# An antibody Fv against a DUF6894 domain: the interface, swap by swap

The surface covered by the antibody combines one face of a helix, adjacent strand residues and a loop, with hydrophobic side chains lying among polar and acidic ones. It belongs to a DUF6894 domain-containing protein from Nitrobacteraceae. All structures and outcomes here are computational predictions, not laboratory measurements.

Target sequence: MPKYHFEIVDGFRLEDPIGQDCSSDAQARDVAERMARQIAEDIQREDSARKVVVLDDHGGEVYKAQIDLAPEDDTPM

Starting Fv: VH: EVQLQQSGAELVKPGASVKLSCTSSGFKSTLVSIQWVKQRPEEGLEWIGRIDLFFEDIKYDPKFQGKATITVDTSSNTAYLQLNSLTSEDTALYYCTRTPLFPGLLKEYWGQGTLVTVSA VL: DIQMTQSPASLSASVGETVTITCRASGNIRNFLSWFQQKQGKSPQLLVYSASNLEDGVPSRFSGSGSGTQYSLKINSLQPEDFGTYYCQHSYSDSWTFGGGTKLEIK

Backbone model:
């Protein structure tokens, strides 16, 4: 299975050296969105400056998820 | 405030098994690993393994493969450590931790430890 | 798997002195290293994460440094409450192994 790394990026990078196996880029994006929502809930605030960044095992960026405290709705984006 | 409450001391016979618990309260997050750490009397810290609550994977130090089994019950926010085939070398204090996937974003917490005494 | 060698195993120092404790990894751990303090009879407490970042509430007289395979914890101006045992732990690979510990005794 391809390996992906889930990192927090904000001017200081919180790296993920081990990574996780995901079946596809699509699965990794879903993981990142779930992670971003959990971060927002944990810190009890939105954070438009920080994102959960998905990297493939070669360091290529696959996706960025916003850290948003709002319930899952798509307006406004 | 986040608290990790570990189960009470155990006095067990050689060859038995024991199951220790570690319950989180005050703050629920799945962006953590639960680590288990062994400390024999007057000795250092020995890493047993961890369970990642977000990715739901488990890693063990090779020395504890077959000795230790880590599980979690998410409905009760409780992680468990089962130790099999106990010997006098298993007499130790066992800690659990709540270690964030992203240090500095969330705090790391340690339980109070559970003493396991293996005595004939 | 990565081994951690911590030194010294023990040391004695006076209040006001500066001490340094080191950890050497058998392979590059890219600053995925934490320092813990364990006071006698207590659970370990995190002091430093990611090699050089102080956990909230830790006094500024503690500092971490290093890279690659060599890491240090420095305690400036030792206080009586700094007595205890110090451990490093890496989190770079599957096994998150600890160093052997450094027992710090204050004269």
């Amino acid at each position: 299975m391809p390996k992906y790394h889930f990192e927090i990026v904000d001017g200081f990078r919180l790296e993920d050296p081990i990574g996780q196996d995901c079946s596809s880029d699509a699965q990794a994006r879903d993981v990142a969105e779930r992670m971003a929502r959990q971060i927002a809930e944990d810190i009890q605030r939105e954070d438009s400056a920080r994102k959960v960044v998905v990297l493939d095992d070669h360091g290529g960026e696959v996706y960025k998820a916003q850290i948003d405290l709002a319930p899952e709705d798509d307006t406004p984006m | 405030e986040v608290q990790l409450q570990q189960s009470g001391a155990e006095l067990v016979k050689p060859g038995a098994s024991v199951k220790l618990s570690c319950t989180s309260s005050g703050f629920k997050s799945t962006l953590v690993s639960i680590q288990w750490v062994k400390q024999r009397p007057e000795e250092g810290l020995e890493w047993i393994g961890r369970i990642d609550l977000f990715f739901e994977d488990i890693k063990y130090d090779p020395k504890f493969q077959g000795k230790a089994t880590i599980t979690v019950d998410t409905s009760s926010n409780t992680a468990y450590l089962q130790l099999n085939s106990l010997t006098s070398e298993d007499t130790a204090l066992y800690y659990c931790t709540r270690t964030p996937l992203f240090p500095g974003l969330l705090k790391e917490y340690w339980g109070q430890g559970t003493l396991v005494t293996v005595s004939a | 798997d990565i081994q951690m060698t911590q030194s010294p195993a023990s040391l004695s120092a006076s209040v006001g002195e500066t001490v340094t404790i080191t950890c050497r990894a058998s392979g590059n751990i890219r600053n995925f290293l934490s320092w813990f303090q364990q006071k006698q009879g207590k659970s370990p407490q995190l002091l430093v994460y990611s090699a050089s970042n102080l956990e909230d509430g830790v006094p500024s007289r503690f500092s971490g440094s290093g890279s690659g395979t060599q890491y240090s914890l420095k305690i400036n101006s030792l206080q009586p409450e700094d007595f205890g045992t110090y451990y490093c732990q890496h989190s770079y690979s599957d096994s998150w192994t600890f160093g052997g510990g450094t027992k710090l005794e204050i004269k």

Residues are numbered sequentially along each chain, not by an antibody scheme. At the outset, heavy-chain CDR-H1 and CDR-H2 cover the target's helix around Met35, CDR-H3 reaches the strand at Ile8, and the light chain meets the loop at Glu15 and Pro17. Each mutant is made from, and compared with, the best design so far, called the template.

## The helix and the neighbouring strand

The first mutant combines heavy-chain Leu31His/Asp52Met with light-chain Ser93Ile, and predicted affinity decreases sharply. In the template, heavy-chain Leu31 rests against the target's Gln38 and Ile39, while the other two positions make little or no contact. A polar histidine may suit Ile39 poorly, but the mutant cannot be placed reliably on the target, so the cause stays open.

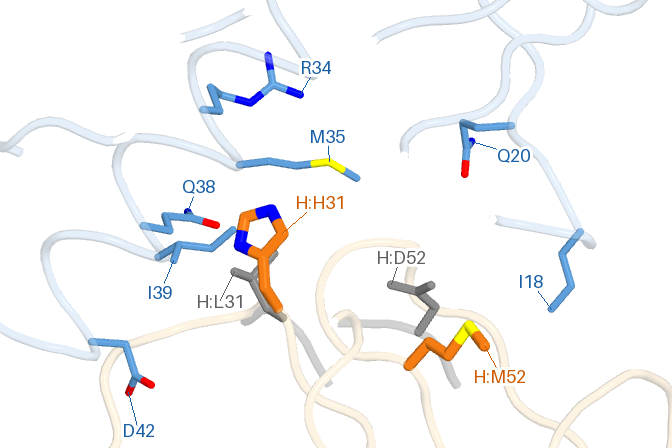
Heavy-chain Leu31His/Asp52Met with target Gln38, Ile39 and nearby residues; in close-ups, old side chains are gray, new ones orange and target residues blue. Each close-up shows one of several predicted models, with close polar atoms joined by dashes; some don't hold up in repeat predictions, and the text doesn't count them.

With heavy-chain Phe102Tyr and light-chain Ser93Met, predicted affinity increases. Heavy-chain Tyr102 keeps the phenylalanine's contacts with target Ile8, Leu14 and Met35, gives up Glu7 and Ile39, and hydrogen-bonds to the backbone of Phe6. Tyrosine plausibly suits this site because its ring covers hydrophobic side chains while its hydroxyl can satisfy a backbone group. Light-chain Met93 also settles against target Ile18, and heavy-chain Thr30 gains a hydrogen bond to target Gln38, so the credit cannot be divided. This mutant becomes the template.

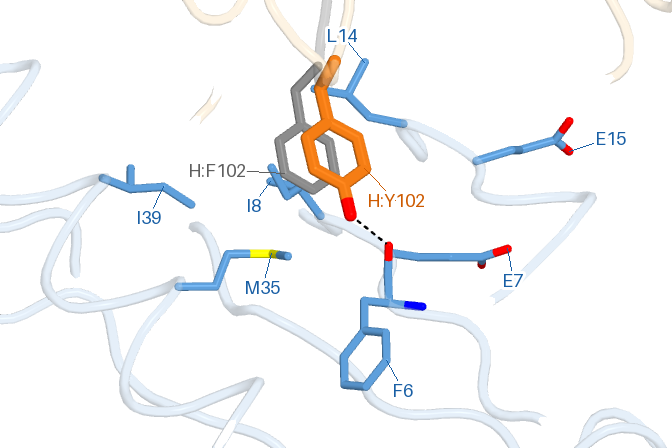
Heavy-chain Phe102Tyr with target Phe6, Ile8, Leu14 and Met35.

## CDR-H2, CDR-H3 and the target's loop

Pairing heavy-chain Phe55His with light-chain Arg30Leu brings a large decrease in predicted affinity. Heavy-chain Phe55 lies against target Phe6, Gln20 and Met35, whereas histidine moves to Ile18 and Gly19 and hydrogen-bonds to Asp16. Light-chain Leu30 cannot keep the arginine's salt bridge to target Glu15. The new hydrogen bond and some gains by neighbouring residues apparently do not repay these losses.

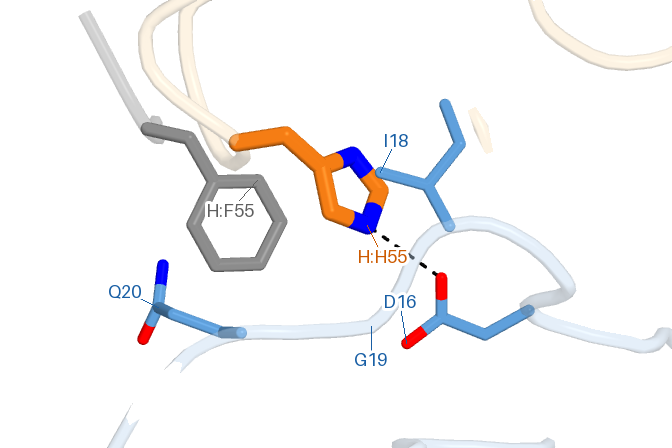
Heavy-chain Phe55His with target Asp16, Ile18, Gly19 and Gln20, the old binder laid onto the new pose.

Heavy-chain Phe54Trp/Leu105Phe enlarges two hydrophobic side chains, and predicted affinity decreases. Heavy-chain Phe105 extends beyond the leucine's partners, target Ile8 and Ile39, to Ile43, Arg50 and Ile67. However, heavy-chain Trp54 holds target Arg34 and Met35 without Val31, and the hydrogen bond from heavy-chain Thr30 to target Gln38 disappears. The added bulk may disturb the fit along the helix.

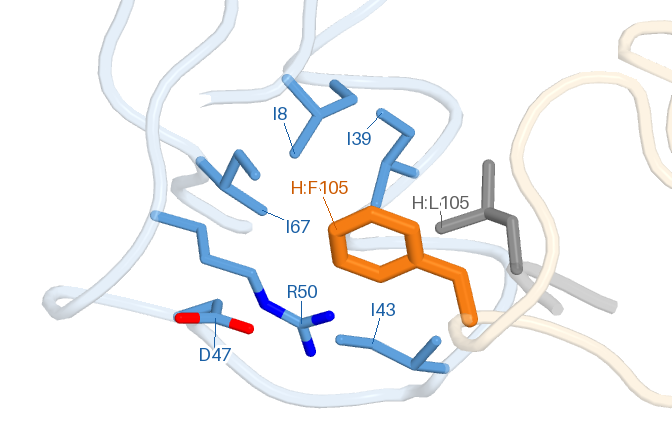
Heavy-chain Leu105Phe with target Ile8, Ile39, Ile43, Arg50 and Ile67.

For heavy-chain Phe55Ile/Tyr102Asn/Leu105Lys, predicted affinity decreases steeply. The original residues together cover target Phe6, Ile8, Leu14, Met35 and Ile39. Removing both rings and bringing a charge to this patch probably undermines it, although the model finds no dependable arrangement in which to check.

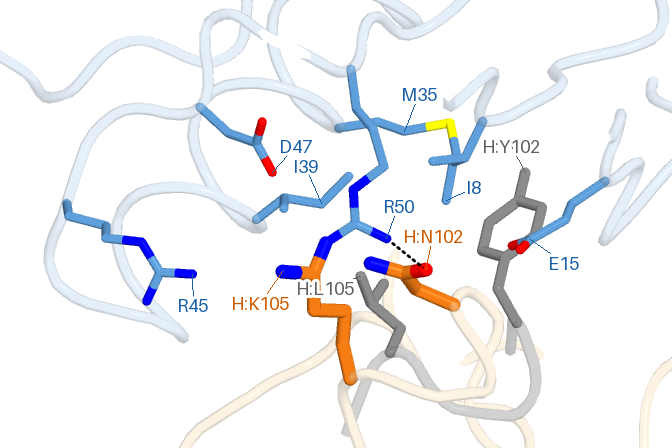
Heavy-chain Tyr102Asn/Leu105Lys with target Ile8, Met35, Ile39 and Arg50.

Heavy-chain Asp57Asn/Thr99Ser together with light-chain Arg30Lys increases predicted affinity. Where the aspartate had no stable partner, heavy-chain Asn57 hydrogen-bonds to target Gln20. An amide can both donate and accept hydrogen bonds, and it removes a negative charge facing an acidic target, which makes this swap a plausible but unproven source of the gain. Heavy-chain position 99 stays out of contact. Light-chain Lys30 only grazes target Glu15, so the former salt bridge seems dispensable. All three swaps pass into the template.

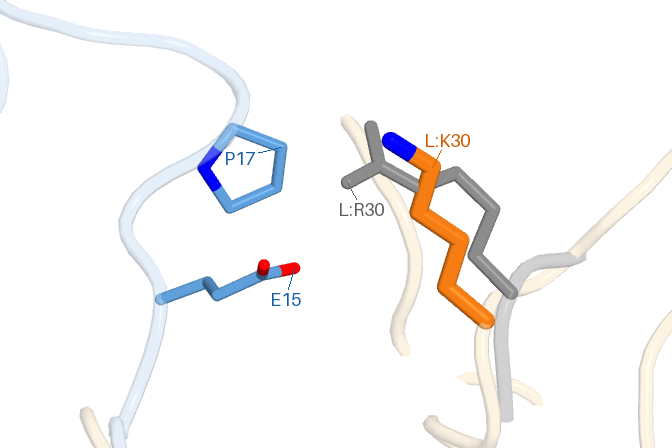
Light-chain Arg30Lys with target Glu15 and Pro17.

The heavy-chain Phe55Met/Leu105Arg mutant shows a large decrease in predicted affinity. Heavy-chain Met55 keeps target Phe6 and Gln20 but exchanges Met35 for Val31. Heavy-chain Arg105 leaves target Ile8 for Ile43 and forms a salt bridge with Asp10, at the price of approaching the similarly charged Arg50. Meanwhile heavy-chain Tyr102 loses its backbone hydrogen bond and its hold on target Leu14 and Met35, suggesting that the disruption spreads to the centre of the interface.

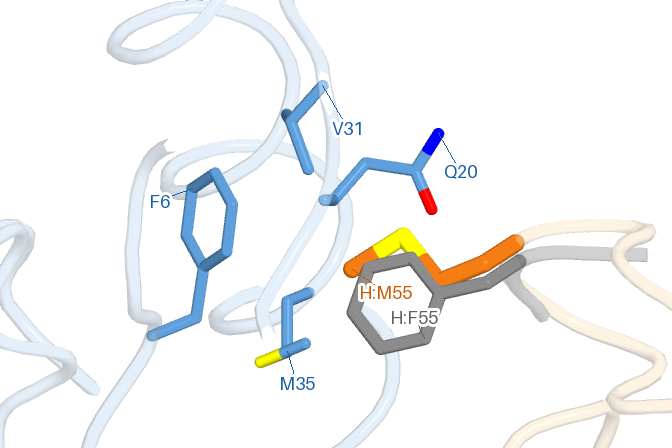
Heavy-chain Phe55Met with target Phe6, Gln20, Val31 and Met35.

## The helix face and its borders

When heavy-chain Leu31Pro/Phe55Trp accompanies light-chain Met93Phe, predicted affinity decreases. Heavy-chain Trp55 retains the phenylalanine's partners and adds target Val31, but heavy-chain Pro31 no longer reaches Gln38, and light-chain Phe93 leaves Pro17 to brush Ile18. Heavy-chain Ser29 and Asn57 lose their hydrogen bonds to target Asp42 and Gln20, although heavy-chain Arg98 gains a salt bridge to Asp42. A rigid proline and a larger ring may displace their neighbours.

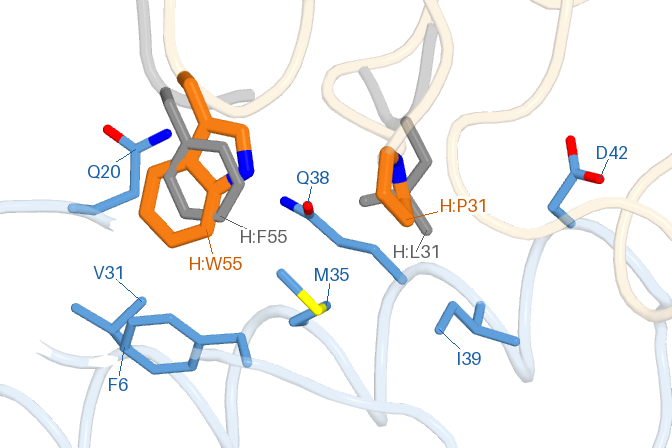
Heavy-chain Leu31Pro/Phe55Trp with target Phe6, Gln20, Val31, Met35, Gln38 and Ile39.

Heavy-chain Phe54Gln/Asn57Ser with light-chain Tyr92Met decreases predicted affinity greatly. Of the phenylalanine's partners, target Val31, Arg34 and Met35, heavy-chain Gln54 keeps only Met35, and the shorter heavy-chain Ser57 loses the bond to Gln20. Light-chain Met92 preserves the contact with target Pro17 and adds Ile18, so the CDR-H2 swaps are the likelier cause.

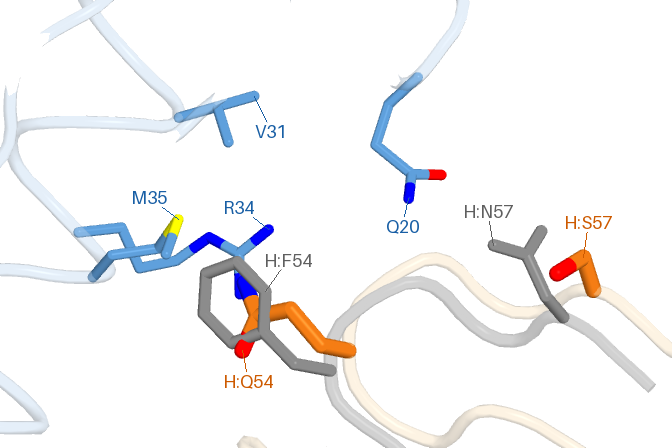
Heavy-chain Phe54Gln/Asn57Ser with target Gln20, Val31, Arg34 and Met35.

Heavy-chain Ser29Lys and light-chain Asn53Lys/Met93Arg add positive charge, and predicted affinity increases. The new side chains hardly explain this. Heavy-chain Lys29 lies against target Asp42 without the serine's hydrogen bond, light-chain Lys53 has no regular partner, and light-chain Arg93 trades target Pro17 for a faint touch on Ile18. General attraction to the acidic target may help. So may the fit of CDR-H3, where Tyr102 now reaches target Asp16 and Leu105 gains Leu14 and Ile43, though heavy-chain Phe54 lets go of Val31. These swaps are carried forward.

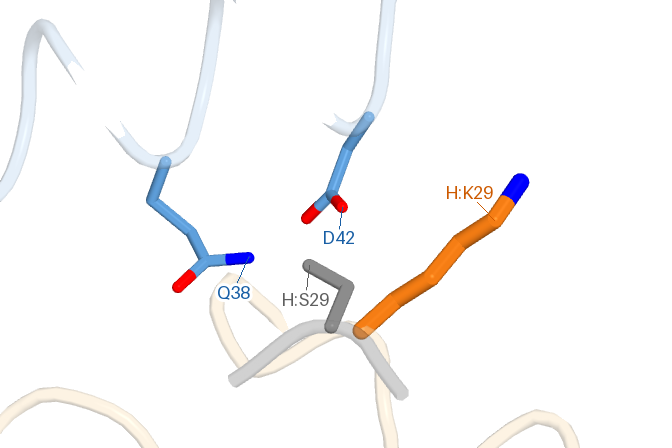
Heavy-chain Ser29Lys with target Gln38 and Asp42.

## CDR-H3 and the light-chain edge

Combining heavy-chain Lys29Ser/Leu106His with light-chain Phe32Tyr decreases predicted affinity. Heavy-chain Ser29 recovers its hydrogen bond to target Asp42, and light-chain Tyr32 makes one to the backbone of Glu15, while exchanging Pro17 for Leu14. But heavy-chain His106 loses the leucine's contact with target Ile43, and the recent CDR-H3 gains vanish. Hydrogen bonds at the edge seem not to compensate for weaker hydrophobic cover.

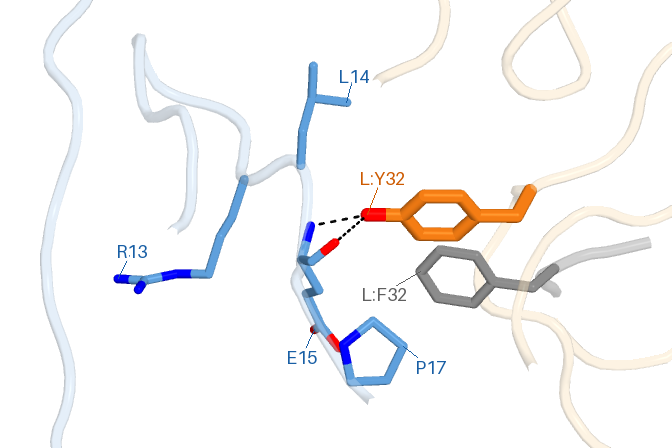
Light-chain Phe32Tyr with target Leu14, Glu15 and Pro17.

After heavy-chain Thr30Gln/Phe55Leu/Tyr102His, the decrease in predicted affinity is large. The swaps replace the hydrogen-bond partner of target Gln38 and both rings that contact Phe6. Leucine lacks a flat aromatic face and histidine is shorter and more polar than tyrosine, but with no trustworthy model of the complex these remain conjectures.

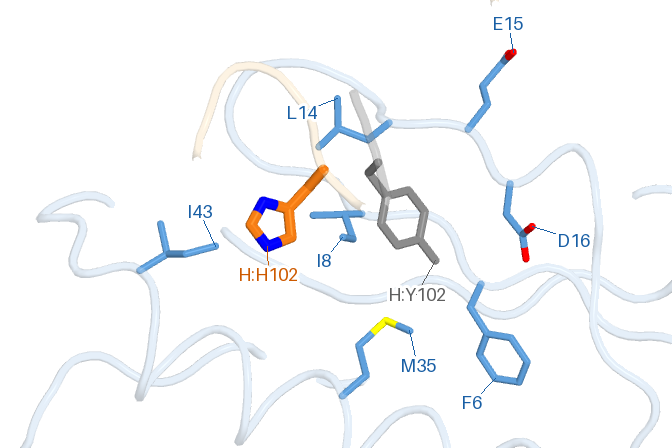
Heavy-chain Tyr102His with target Phe6, Ile8, Leu14 and Met35, the mutant laid onto the template's pose.

Light-chain Ser91Arg/Arg93Met sharply decreases predicted affinity. The contacts do not account for this: neither side chain at light-chain position 91 engages the target consistently, and Met93 regains target Pro17. Since earlier templates carried this methionine, the bulky Arg91 may be straining its own loop, but the two swaps are not separated.

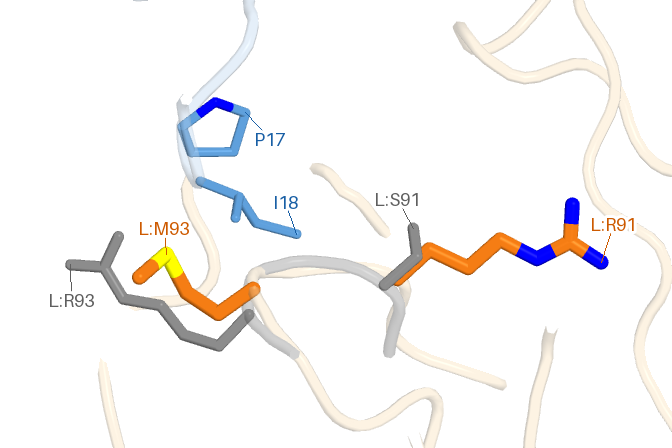
Light-chain Ser91Arg/Arg93Met with target Pro17 and Ile18.

With heavy-chain Tyr102Val and light-chain Arg93Met, predicted affinity decreases by a wide margin. The small valine touches only target Ile8 and cannot make the hydrogen bond to Phe6. The antibody shifts, with heavy-chain Phe55 leaving target Met35 and Leu105 leaving Ile8 and Leu14. Light-chain Met93 again meets target Pro17 and Lys30 forms a salt bridge with Glu15, without rescuing the result. The tyrosine probably anchors the pose, though the light-chain swap may contribute to the loss.

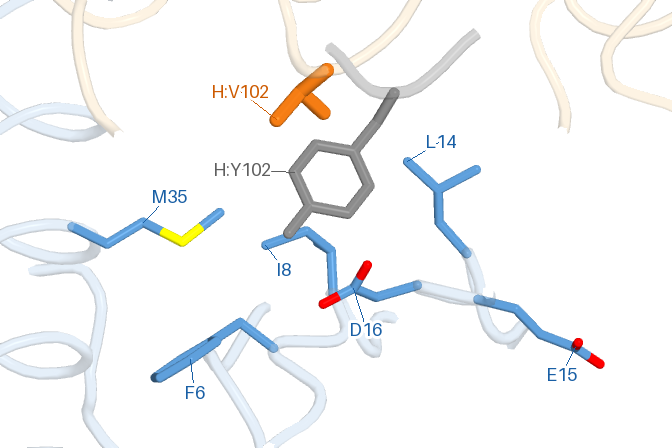
Heavy-chain Tyr102Val with target Phe6, Ile8, Leu14, Glu15, Asp16 and Met35.

Heavy-chain Leu31Ile/Asn57Gly/Leu106Gly produces a marked decrease in predicted affinity. Heavy-chain Ile31 keeps target Gln38 but loses Met35 and Ile39, suggesting that the position of the side-chain branch matters. The glycines abandon target Gln20 and Ile43, and heavy-chain Leu105 also releases Ile8, Leu14 and Ile43, perhaps because its loop becomes more flexible.

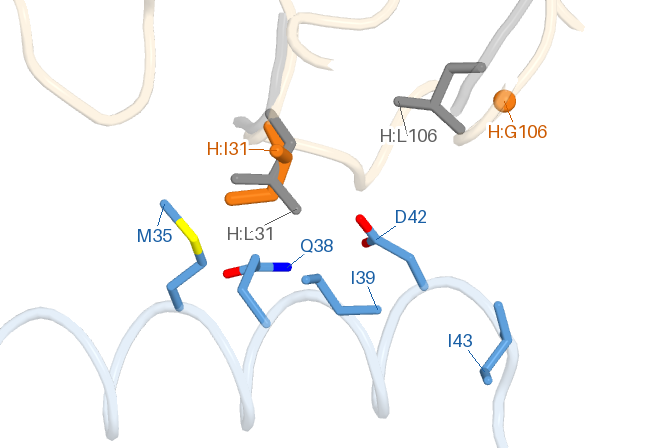
Heavy-chain Leu31Ile/Leu106Gly with target Met35, Gln38, Ile39 and Ile43.

## The interface as a whole

The best design carries heavy-chain Ser29Lys/Asp57Asn/Thr99Ser/Phe102Tyr and light-chain Arg30Lys/Asn53Lys/Ser93Arg. Its predicted affinity is far above that of the starting Fv, and its interface is modelled with moderate confidence.

Final Fv: VH: EVQLQQSGAELVKPGASVKLSCTSSGFKKTLVSIQWVKQRPEEGLEWIGRIDLFFENIKYDPKFQGKATITVDTSSNTAYLQLNSLTSEDTALYYCTRSPLYPGLLKEYWGQGTLVTVSA VL: DIQMTQSPASLSASVGETVTITCRASGNIKNFLSWFQQKQGKSPQLLVYSASKLEDGVPSRFSGSGSGTQYSLKINSLQPEDFGTYYCQHSYRDSWTFGGGTKLEIK

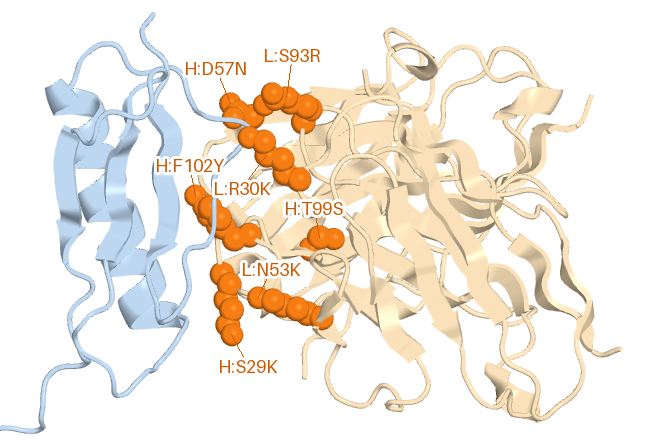
The final complex, with the target pale blue, the binder pale orange and side chains that differ from the start as orange spheres.

Because every mutant combines swaps, preferences at single positions are inferences. The predictions favor a hydrophobic centre built by the heavy chain: tyrosine at 102, covering target Ile8, Leu14 and Met35 and bonding to the Phe6 backbone; phenylalanines at 54 and 55 around target Met35; and leucines at 31, 105 and 106 against the helix, Ile8 and Ile43. Around it, they favor neutral hydrogen-bonding side chains, heavy-chain Thr30 for target Gln38 and Asn57 for Gln20. Light-chain Phe32 and Tyr92 cover target Pro17, and positive charge appears welcome at heavy-chain 29 and light-chain 53 and 93.

The predictions argue against shrinking the central rings, enlarging those of CDR-H2, placing charge at heavy-chain 105 or arginine at light-chain 91, and trading hydrophobic contact for a peripheral hydrogen bond or salt bridge.